Mutating a minibinder against the endonuclease VapC

The target is the bacterial tRNA(fMet)-specific endonuclease VapC: MEKIWIDANAILRFLLKDNEEFYAKAYEIMKKADSGELKLLVSPLTIAEVVWTLESFYKISKDQISDTLITFICSESVEAEERDTLILSLNSYRENNVDFIDAYIAAHAINSGNKKVFTFDKKHFSRLNVELF

The starting minibinder is: GISEREWLKMQADLVVGRLQYLARNPNGNAAEFRAVRAIGLELARELEEVDPAAGRELRRAIRELAEERERRLRAQ

Co-folded model of the target and the binder:
């Protein structure tokens, strides 16, 4: 089984199906991952870019974005770095109506056990179950 | 692995999300709405083969969103 990194554009073309040529290529990669030939490595930065694009450019709701990406990173075909932190981030992002990056920082703080966060954005971080420094 | 059934459901969720936005903000978007609706109908056809209830649900959602878009255009 071979491990390869995938970027945000590959994920977006596959999920949105809005470019026939790029979709066909992404589909072949996803088939190989489903068969166990490949394992797809995903960075938290890639997930953040996908979230931002779906919300800001495509105007899809936080709820639908979070459900989709949690399903994706929970697949056995996908190995996301910091998977538990990403799941917590995505749930917090929709539940607390905050930017994904803020949710990620808070989730990372919580999962590390270092829950103190210094921020100038006290309004949004007060929603995120961290201790304000 | 991600099965074809799970792939199609993920794709369907995002297509519905995009169509919801386009239906609620209908001015000037007819070509895009048609294109995204066509993607959704193909997904519904594919879903019907692996999860018939989900495929019918998607087809109904697309129809309802097209009707909502038309209602909003007429209300202007």
């Amino acid at each position: 089984m071979e491990k390869i990194w995938i970027d945000a554009n590959a994920i977006l073309r596959f999920l949105l199906k809005d470019n026939e040529e790029f979709y066909a290529k992404a589909y072949e990669i996803m088939k190989k991952a489903d068969s166990g030939e490949l394992k797809l490595l995903v960075s938290p930065l890639t997930i953040a870019e996908v979230v931002w694009t779906l919300e800001s450019f495509y105007k899809i709701s936080k709820d639908q974005i979070s459900d989709t990406l949690i399903t994706f990173i929970c697949s056995e075909s996908v190995e996301a770095e910091e998977r538990d932190t990403l799941i917590l981030s995505l749930n917090s992002y929709r539940e607390n109506n905050v930017d994904f990056i803020d949710a990620y920082i808070a989730a990372h703080a919580i999962n590390s056990g270092n829950k103190k966060v210094f921020t100038f954005d006290k309004k949004h971080f007060s929603r995120l179950n961290v201790e304000l420094f | 692995g991600i099965s074809e059934r799970e792939w199609l459901k993920m794709q369907a969720d995002l297509v519905v999300g995009r169509l919801q936005y386009l239906a609620r903000n209908p001015n000037g978007n007819a070509a895009e709405f048609r294109a995204v609706r066509a993607i959704g109908l193909e997904l519904a056809r594919e879903l019907e083969e692996v999860d018939p209830a989900a495929g019918r649900e998607l087809r109904r959602a697309i129809r309802e969103l097209a009707e909502e878009r038309e209602r909003r255009l007429r209300a202007q």

All structures and changes in binding described here come from a computational model, and none is measured.

Round 1 makes two binder mutations, Ile2→Leu and Trp7→Ile. Ile2, in the opening loop, touches target Phe72 and Ser75, while Trp7, in the first helix, covers target Phe14, Tyr27, Met30 and Asp34. The pair is a predicted gain and becomes the baseline. Leu2 additionally reaches target Met30, Asp34 and Ser77, while Ile7 keeps only Phe14. The smaller residue at 7 may let the loop settle in, though neither mutation is tested alone.

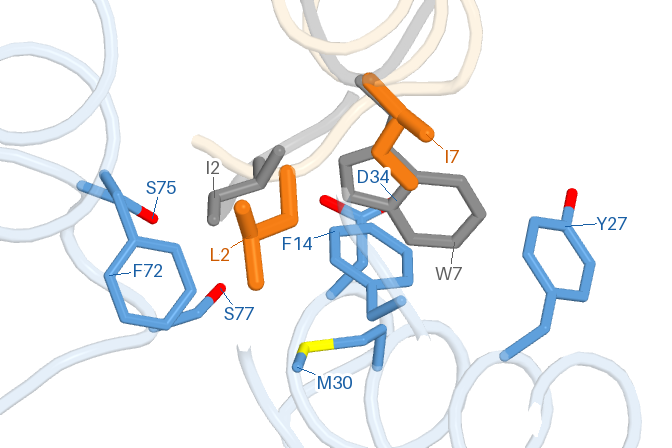
Ile2→Leu and Trp7→Ile near target Phe14, Met30 and Phe72, with old side chains gray, new ones orange and target residues blue. Here and below, any dashes link polar atoms that lie close in one sampled model; a bond that most other predictions lack is treated as absent in the text.

Round 2 tries Leu14→Tyr in the first helix, where leucine sits among target Leu15, Leu54, Ile60 and Thr68. The variant is far less likely to bind, by the model. Tyrosine hydrogen-bonds to target Thr68, but binder Leu2 loses much of its packing. The large, polar-tipped ring probably fits this greasy patch poorly and shifts the binder.

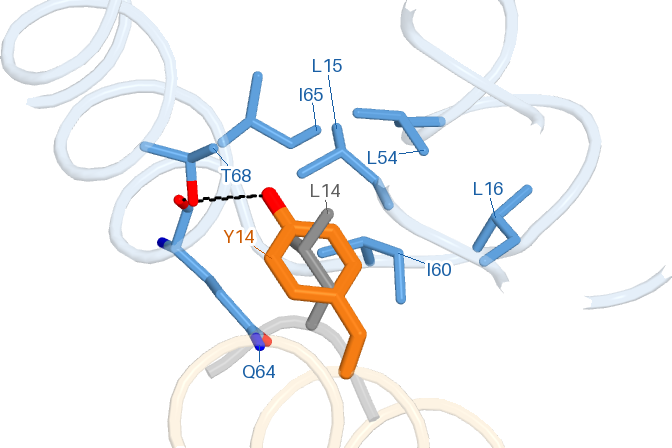
Leu14→Tyr among target Leu15, Leu54, Ile60 and Thr68.

Round 3 combines Ile7→Leu and Gln11→Asn in the first helix. Ile7 touches target Phe14; Gln11 hydrogen-bonds to target Tyr23 and the Phe14 backbone, and rests against Leu15 and Lys17. The pair is predicted to be harmful. Leu7 reaches more of the target, and Asn11 retains the hydrogen bonds but loses the packing. Asparagine may be too short to do both jobs, although Leu7 could also be responsible.

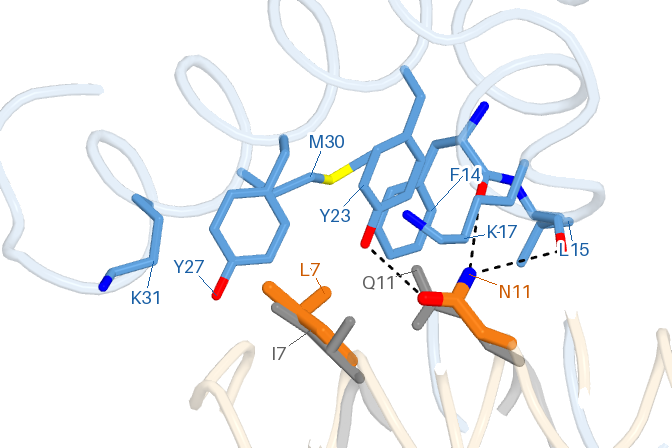
Ile7→Leu and Gln11→Asn near target Phe14, Leu15, Tyr23 and Tyr27.

Round 4 makes Leu2→Ala, where leucine lies against target Met30, Asp34, Phe72, Ser75 and Ser77. This scores below the baseline. Ala2 has no lasting contact, and the loop's backbone hydrogen bonds to target Asp34 disappear, suggesting that a sizeable side chain holds the loop in place.

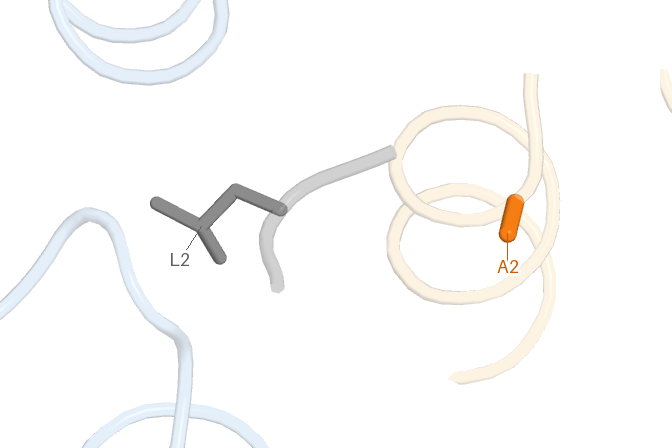
Leu2→Ala, with the old binder laid onto the new pose.

Round 5 pairs Ser3→Thr in the loop with Leu43→Val in the second helix. Ser3 makes a backbone hydrogen bond to target Asp34, and Leu43 touches target Lys17. The pair is predicted to be harmless, and the baseline stays. Thr3 only grazes target Asp34 and Val43 still meets Lys17, so that hydrogen bond appears dispensable.

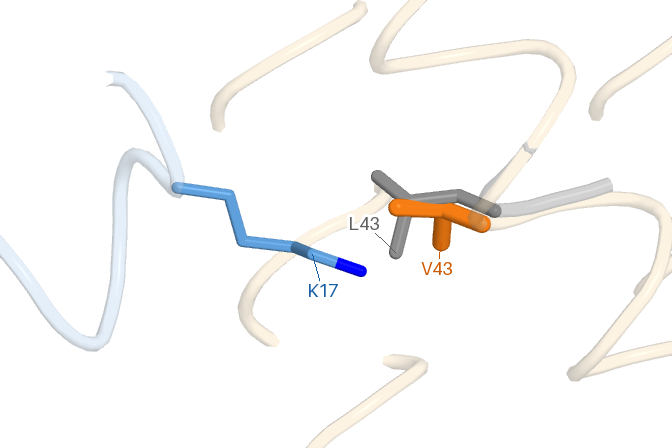
Leu43→Val beside target Lys17.

Round 6 introduces Glu6→Lys and Leu43→Ile. Glu6, in the first helix, has no regular partner, while Leu43 rests on target Lys17. By the model, the variant is more likely to bind, and both mutations carry forward. Lys6 meets target Thr71, Ile43 stays on Lys17, and binder Ile39 adds target Asp18. Lysine's long stem may supply useful packing, but the two effects cannot be separated.

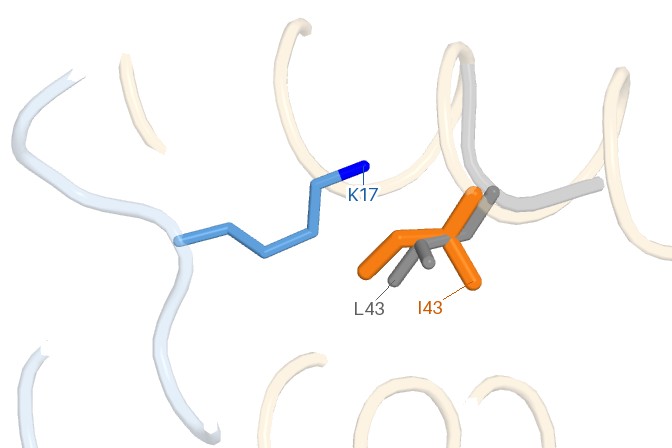
Leu43→Ile beside target Lys17.

Round 7 tests Met10→Tyr in the first helix, where methionine nestles among target Leu15, Thr68, Thr71 and Phe72. A large predicted loss follows. Tyr10 keeps only the threonines, and binder Gln20 loses its hydrogen bond to target Gln64. A flexible chain probably reaches hydrophobic surface that a rigid ring cannot.

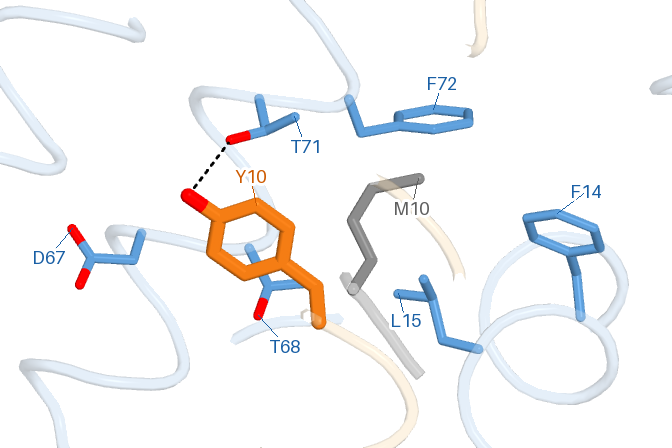
Met10→Tyr among target Leu15, Thr68, Thr71 and Phe72.

Round 8 makes Ile39→Ser in the second helix, where isoleucine leans on target Lys17 and Asp18. The mutation is predicted to be harmful. Serine merely brushes target Leu16 and Lys17. Even charged residues offer carbon surface for packing, and serine is likely too small and polar to cover it.

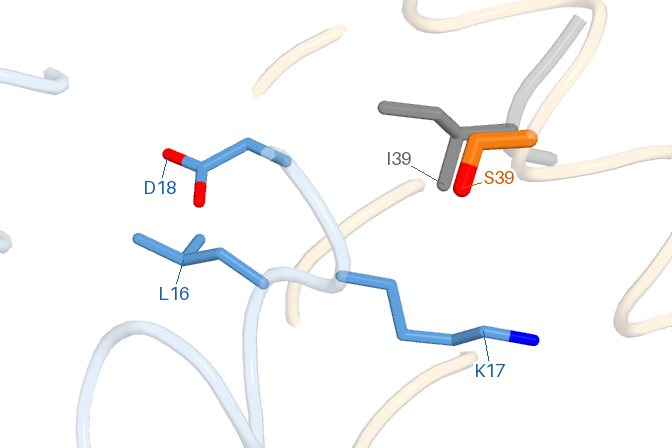
Ile39→Ser near target Leu16, Lys17 and Asp18.

Round 9 combines Met10→Arg and Gln11→Met. Met10 fills the patch around target Leu15 and Phe72, and Gln11 hydrogen-bonds to target Phe14 and Tyr23. The variant scores far below the baseline. The model cannot place it reliably, so its contacts are unknown. Putting a charge in a hydrophobic patch and removing a hydrogen-bonding amide are both plausible causes.

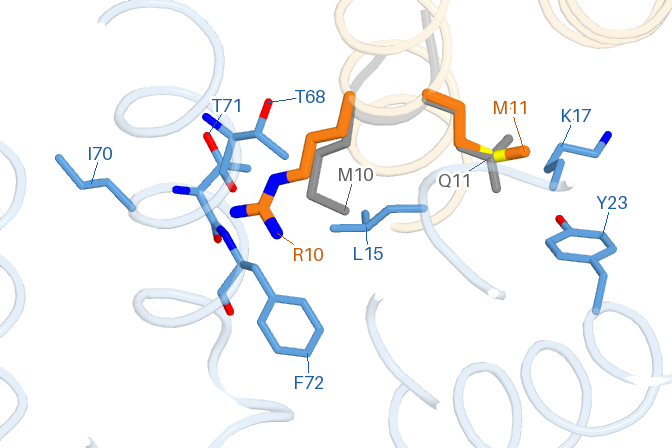
Met10→Arg and Gln11→Met laid onto the earlier design's pose, near target Leu15, Tyr23 and Phe72.

Round 10 tries Arg18→Gln and Gln20→Glu, farther along the first helix. Arg18 lies against target Tyr58 and Ile60, and Gln20 hydrogen-bonds to target Gln64. The pair scores about level with the baseline and is not kept. Both replacements preserve those contacts, suggesting that neither interaction depends on a particular charge.

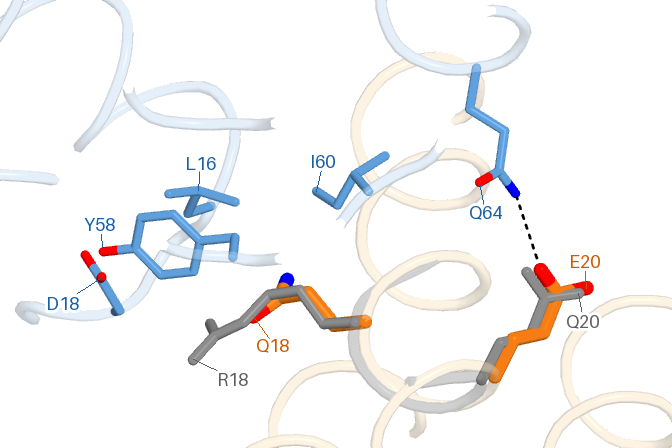
Arg18→Gln and Gln20→Glu near target Tyr58, Ile60 and Gln64.

Round 11 makes Leu2→Val and Val16→Ala. Leu2 contacts target Met30, Phe72, Ser75 and Ser77, while Val16, in the first helix, skims target Gln64. The result is a large predicted loss. Ala16 still skims Gln64, but Val2 finds no stable hold, and binder Lys6 and Gln20 lose their contacts. Valine may be too short to anchor the loop, though Ala16 could contribute.

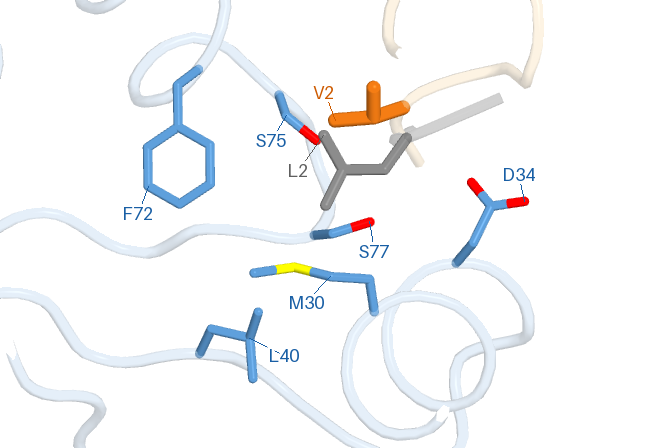
Leu2→Val near target Met30, Phe72, Ser75 and Ser77.

Round 12 tests Tyr21→Ser, late in the first helix, where the ring touches target Lys59. The model finds the variant about as likely to bind, and the baseline stands. Serine touches the same lysine, so the ring seems to add little.

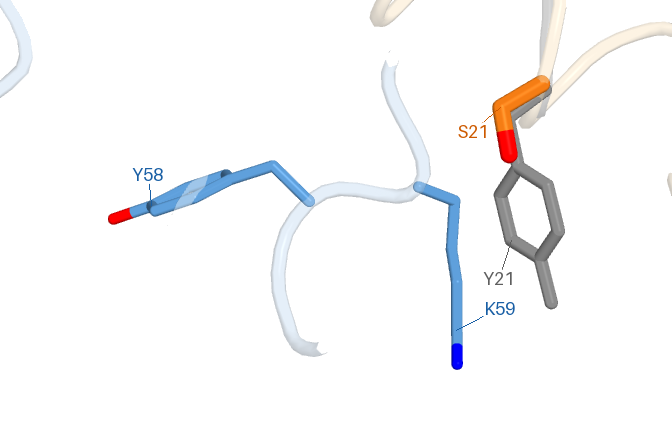
Tyr21→Ser beside target Tyr58 and Lys59.

Round 13 pairs Leu2→Lys with Arg18→Leu. Leu2 occupies the patch at target Met30 and Phe72, and Arg18 rests on target Tyr58 and Ile60. The pair is predicted to be very harmful. Leu18 keeps its partners, but Lys2 makes no consistent contact, and binder Lys6 and Leu14 lose target Thr71 and Leu54 respectively. A charge at the loop's hydrophobic anchor is the likelier cause, though it is not isolated.

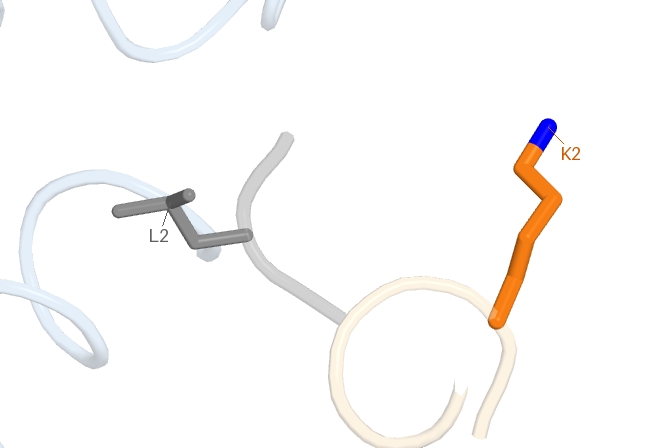
Leu2→Lys, with the old binder laid onto the new pose.

Round 14 tries Leu2→Phe and Arg18→Gln, again replacing the residues against target Met30 and Phe72, and Tyr58 and Ile60. There is no clear predicted gain or loss, and neither is kept. Phe2 retains leucine's partners and extends to target Val78, while Gln18 packs as arginine does. Both sites appear to tolerate the exchange.

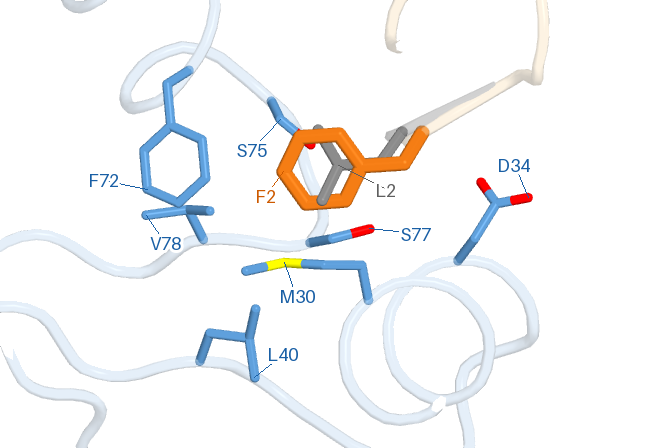
Leu2→Phe among target Met30, Phe72 and Val78.

Round 15 makes Leu2→Phe alone, at the same patch of target Met30, Phe72, Ser75 and Ser77. It is predicted to be harmless, and the baseline keeps leucine. The ring again reaches target Val78. Apparently either large hydrophobic residue anchors the loop, and the extra contact buys little.

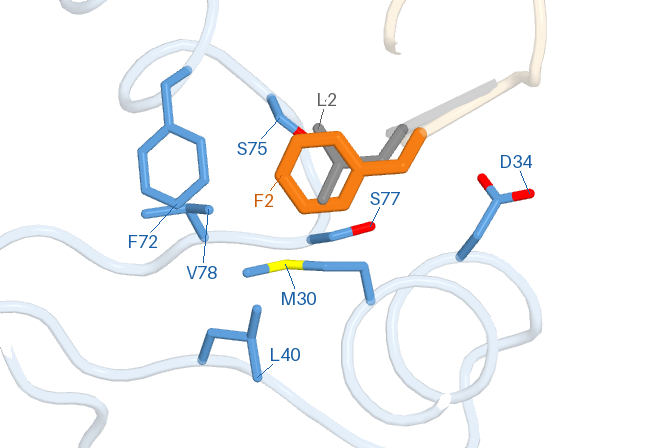
Leu2→Phe near target Met30, Asp34, Phe72 and Val78.

Round 16 combines Gln11→Val and Tyr21→Val. Gln11 hydrogen-bonds to target Phe14 and Tyr23, and Tyr21 touches target Lys59. By the model, this variant is far less likely to bind. No dependable bound structure emerges. Since position 21 tolerates serine, suspicion falls on the lost glutamine, although valine is also a poor helix former at either site.

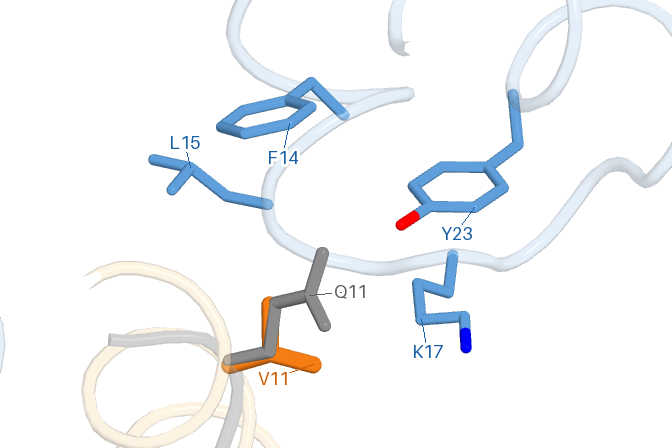
Gln11→Val laid onto the earlier design's pose, near target Phe14, Leu15, Lys17 and Tyr23.

Round 17 tests Asp13→Thr in the first helix, where aspartate makes only glancing contact with target Gln64 and Thr68. It scores above the baseline and replaces it. Thr13 sits against target Gln64, and binder Arg18 gains a hydrogen bond to the target Tyr58 backbone. A neutral side chain may be easier to tuck against this surface than a carboxylate.

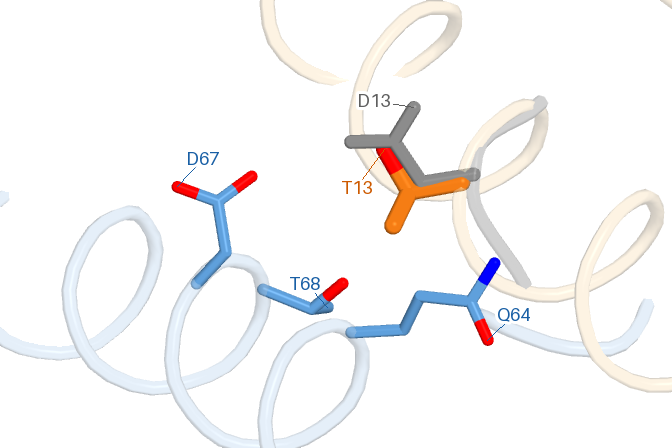
Asp13→Thr near target Gln64, Asp67 and Thr68.

Round 18 makes Gly1→Gln and Ile43→Lys. Gly1, at the start of the loop, forms a backbone hydrogen bond to target Ser75, and Ile43 rests on target Lys17. The pair is a predicted loss. Gln1 keeps its bond and Lys43 adds one to target Tyr23, but binder Leu2, Lys6 and Gln11 lose target Met30, Thr71 and Lys17 respectively. Repulsion between Lys43 and target Lys17 may contribute, as may a disturbed loop.

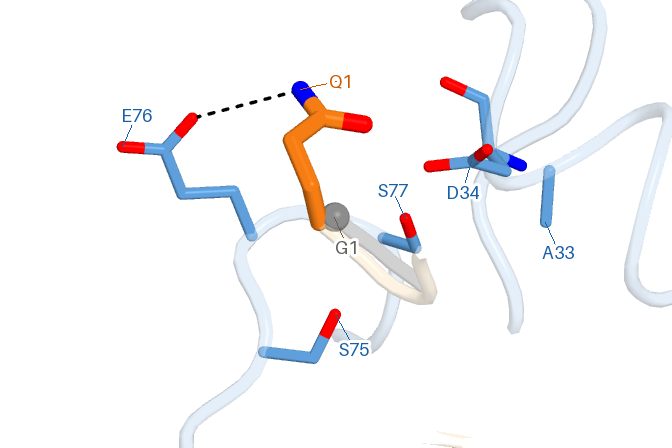
Gly1→Gln near target Asp34, Ser75 and Ser77.

The best design overall comes from round 17 and carries Ile2→Leu, Glu6→Lys, Trp7→Ile, Asp13→Thr and Leu43→Ile. By the model, it is far more likely to bind than the start, and its interface is confidently predicted.

Its sequence is: GLSERKILKMQATLVVGRLQYLARNPNGNAAEFRAVRAIGLEIARELEEVDPAAGRELRRAIRELAEERERRLRAQ

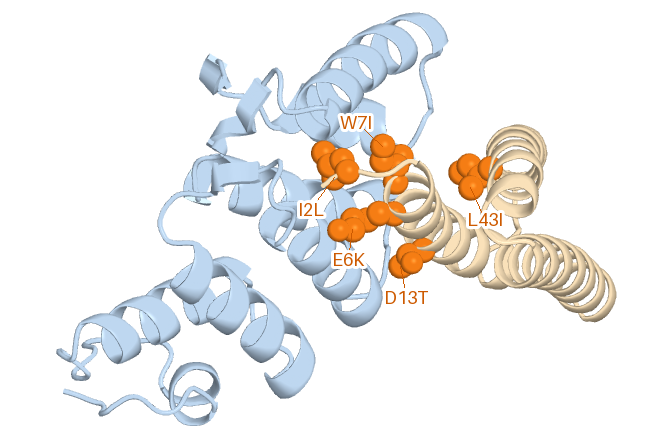
The final complex, with the target pale blue, the binder pale orange and side chains that differ from the start as orange spheres.

The predictions favor a binder with well-fitted hydrophobic anchors: leucine or phenylalanine at position 2 against target Met30 and Phe72, methionine at 10 against target Leu15 and Phe72, and leucine at 14 against target Leu54 and Ile60. Glutamine at 11 appears to be the polar anchor, bonding to target Phe14 and Tyr23, though it is only changed alongside other residues. Around these, the model favors threonine over aspartate at 13 and aliphatic side chains at 39 and 43 against target Lys17. Binder Lys6 and Ile7 each belong to a favorable pair, while positions 3, 18, 20 and 21 accept some variation.

The predictions argue against short or charged residues at 2, tyrosine at 10 or 14, and serine at 39. With less certainty, they also discourage replacing the glutamine at 11 or putting a positive charge at 10 or 43.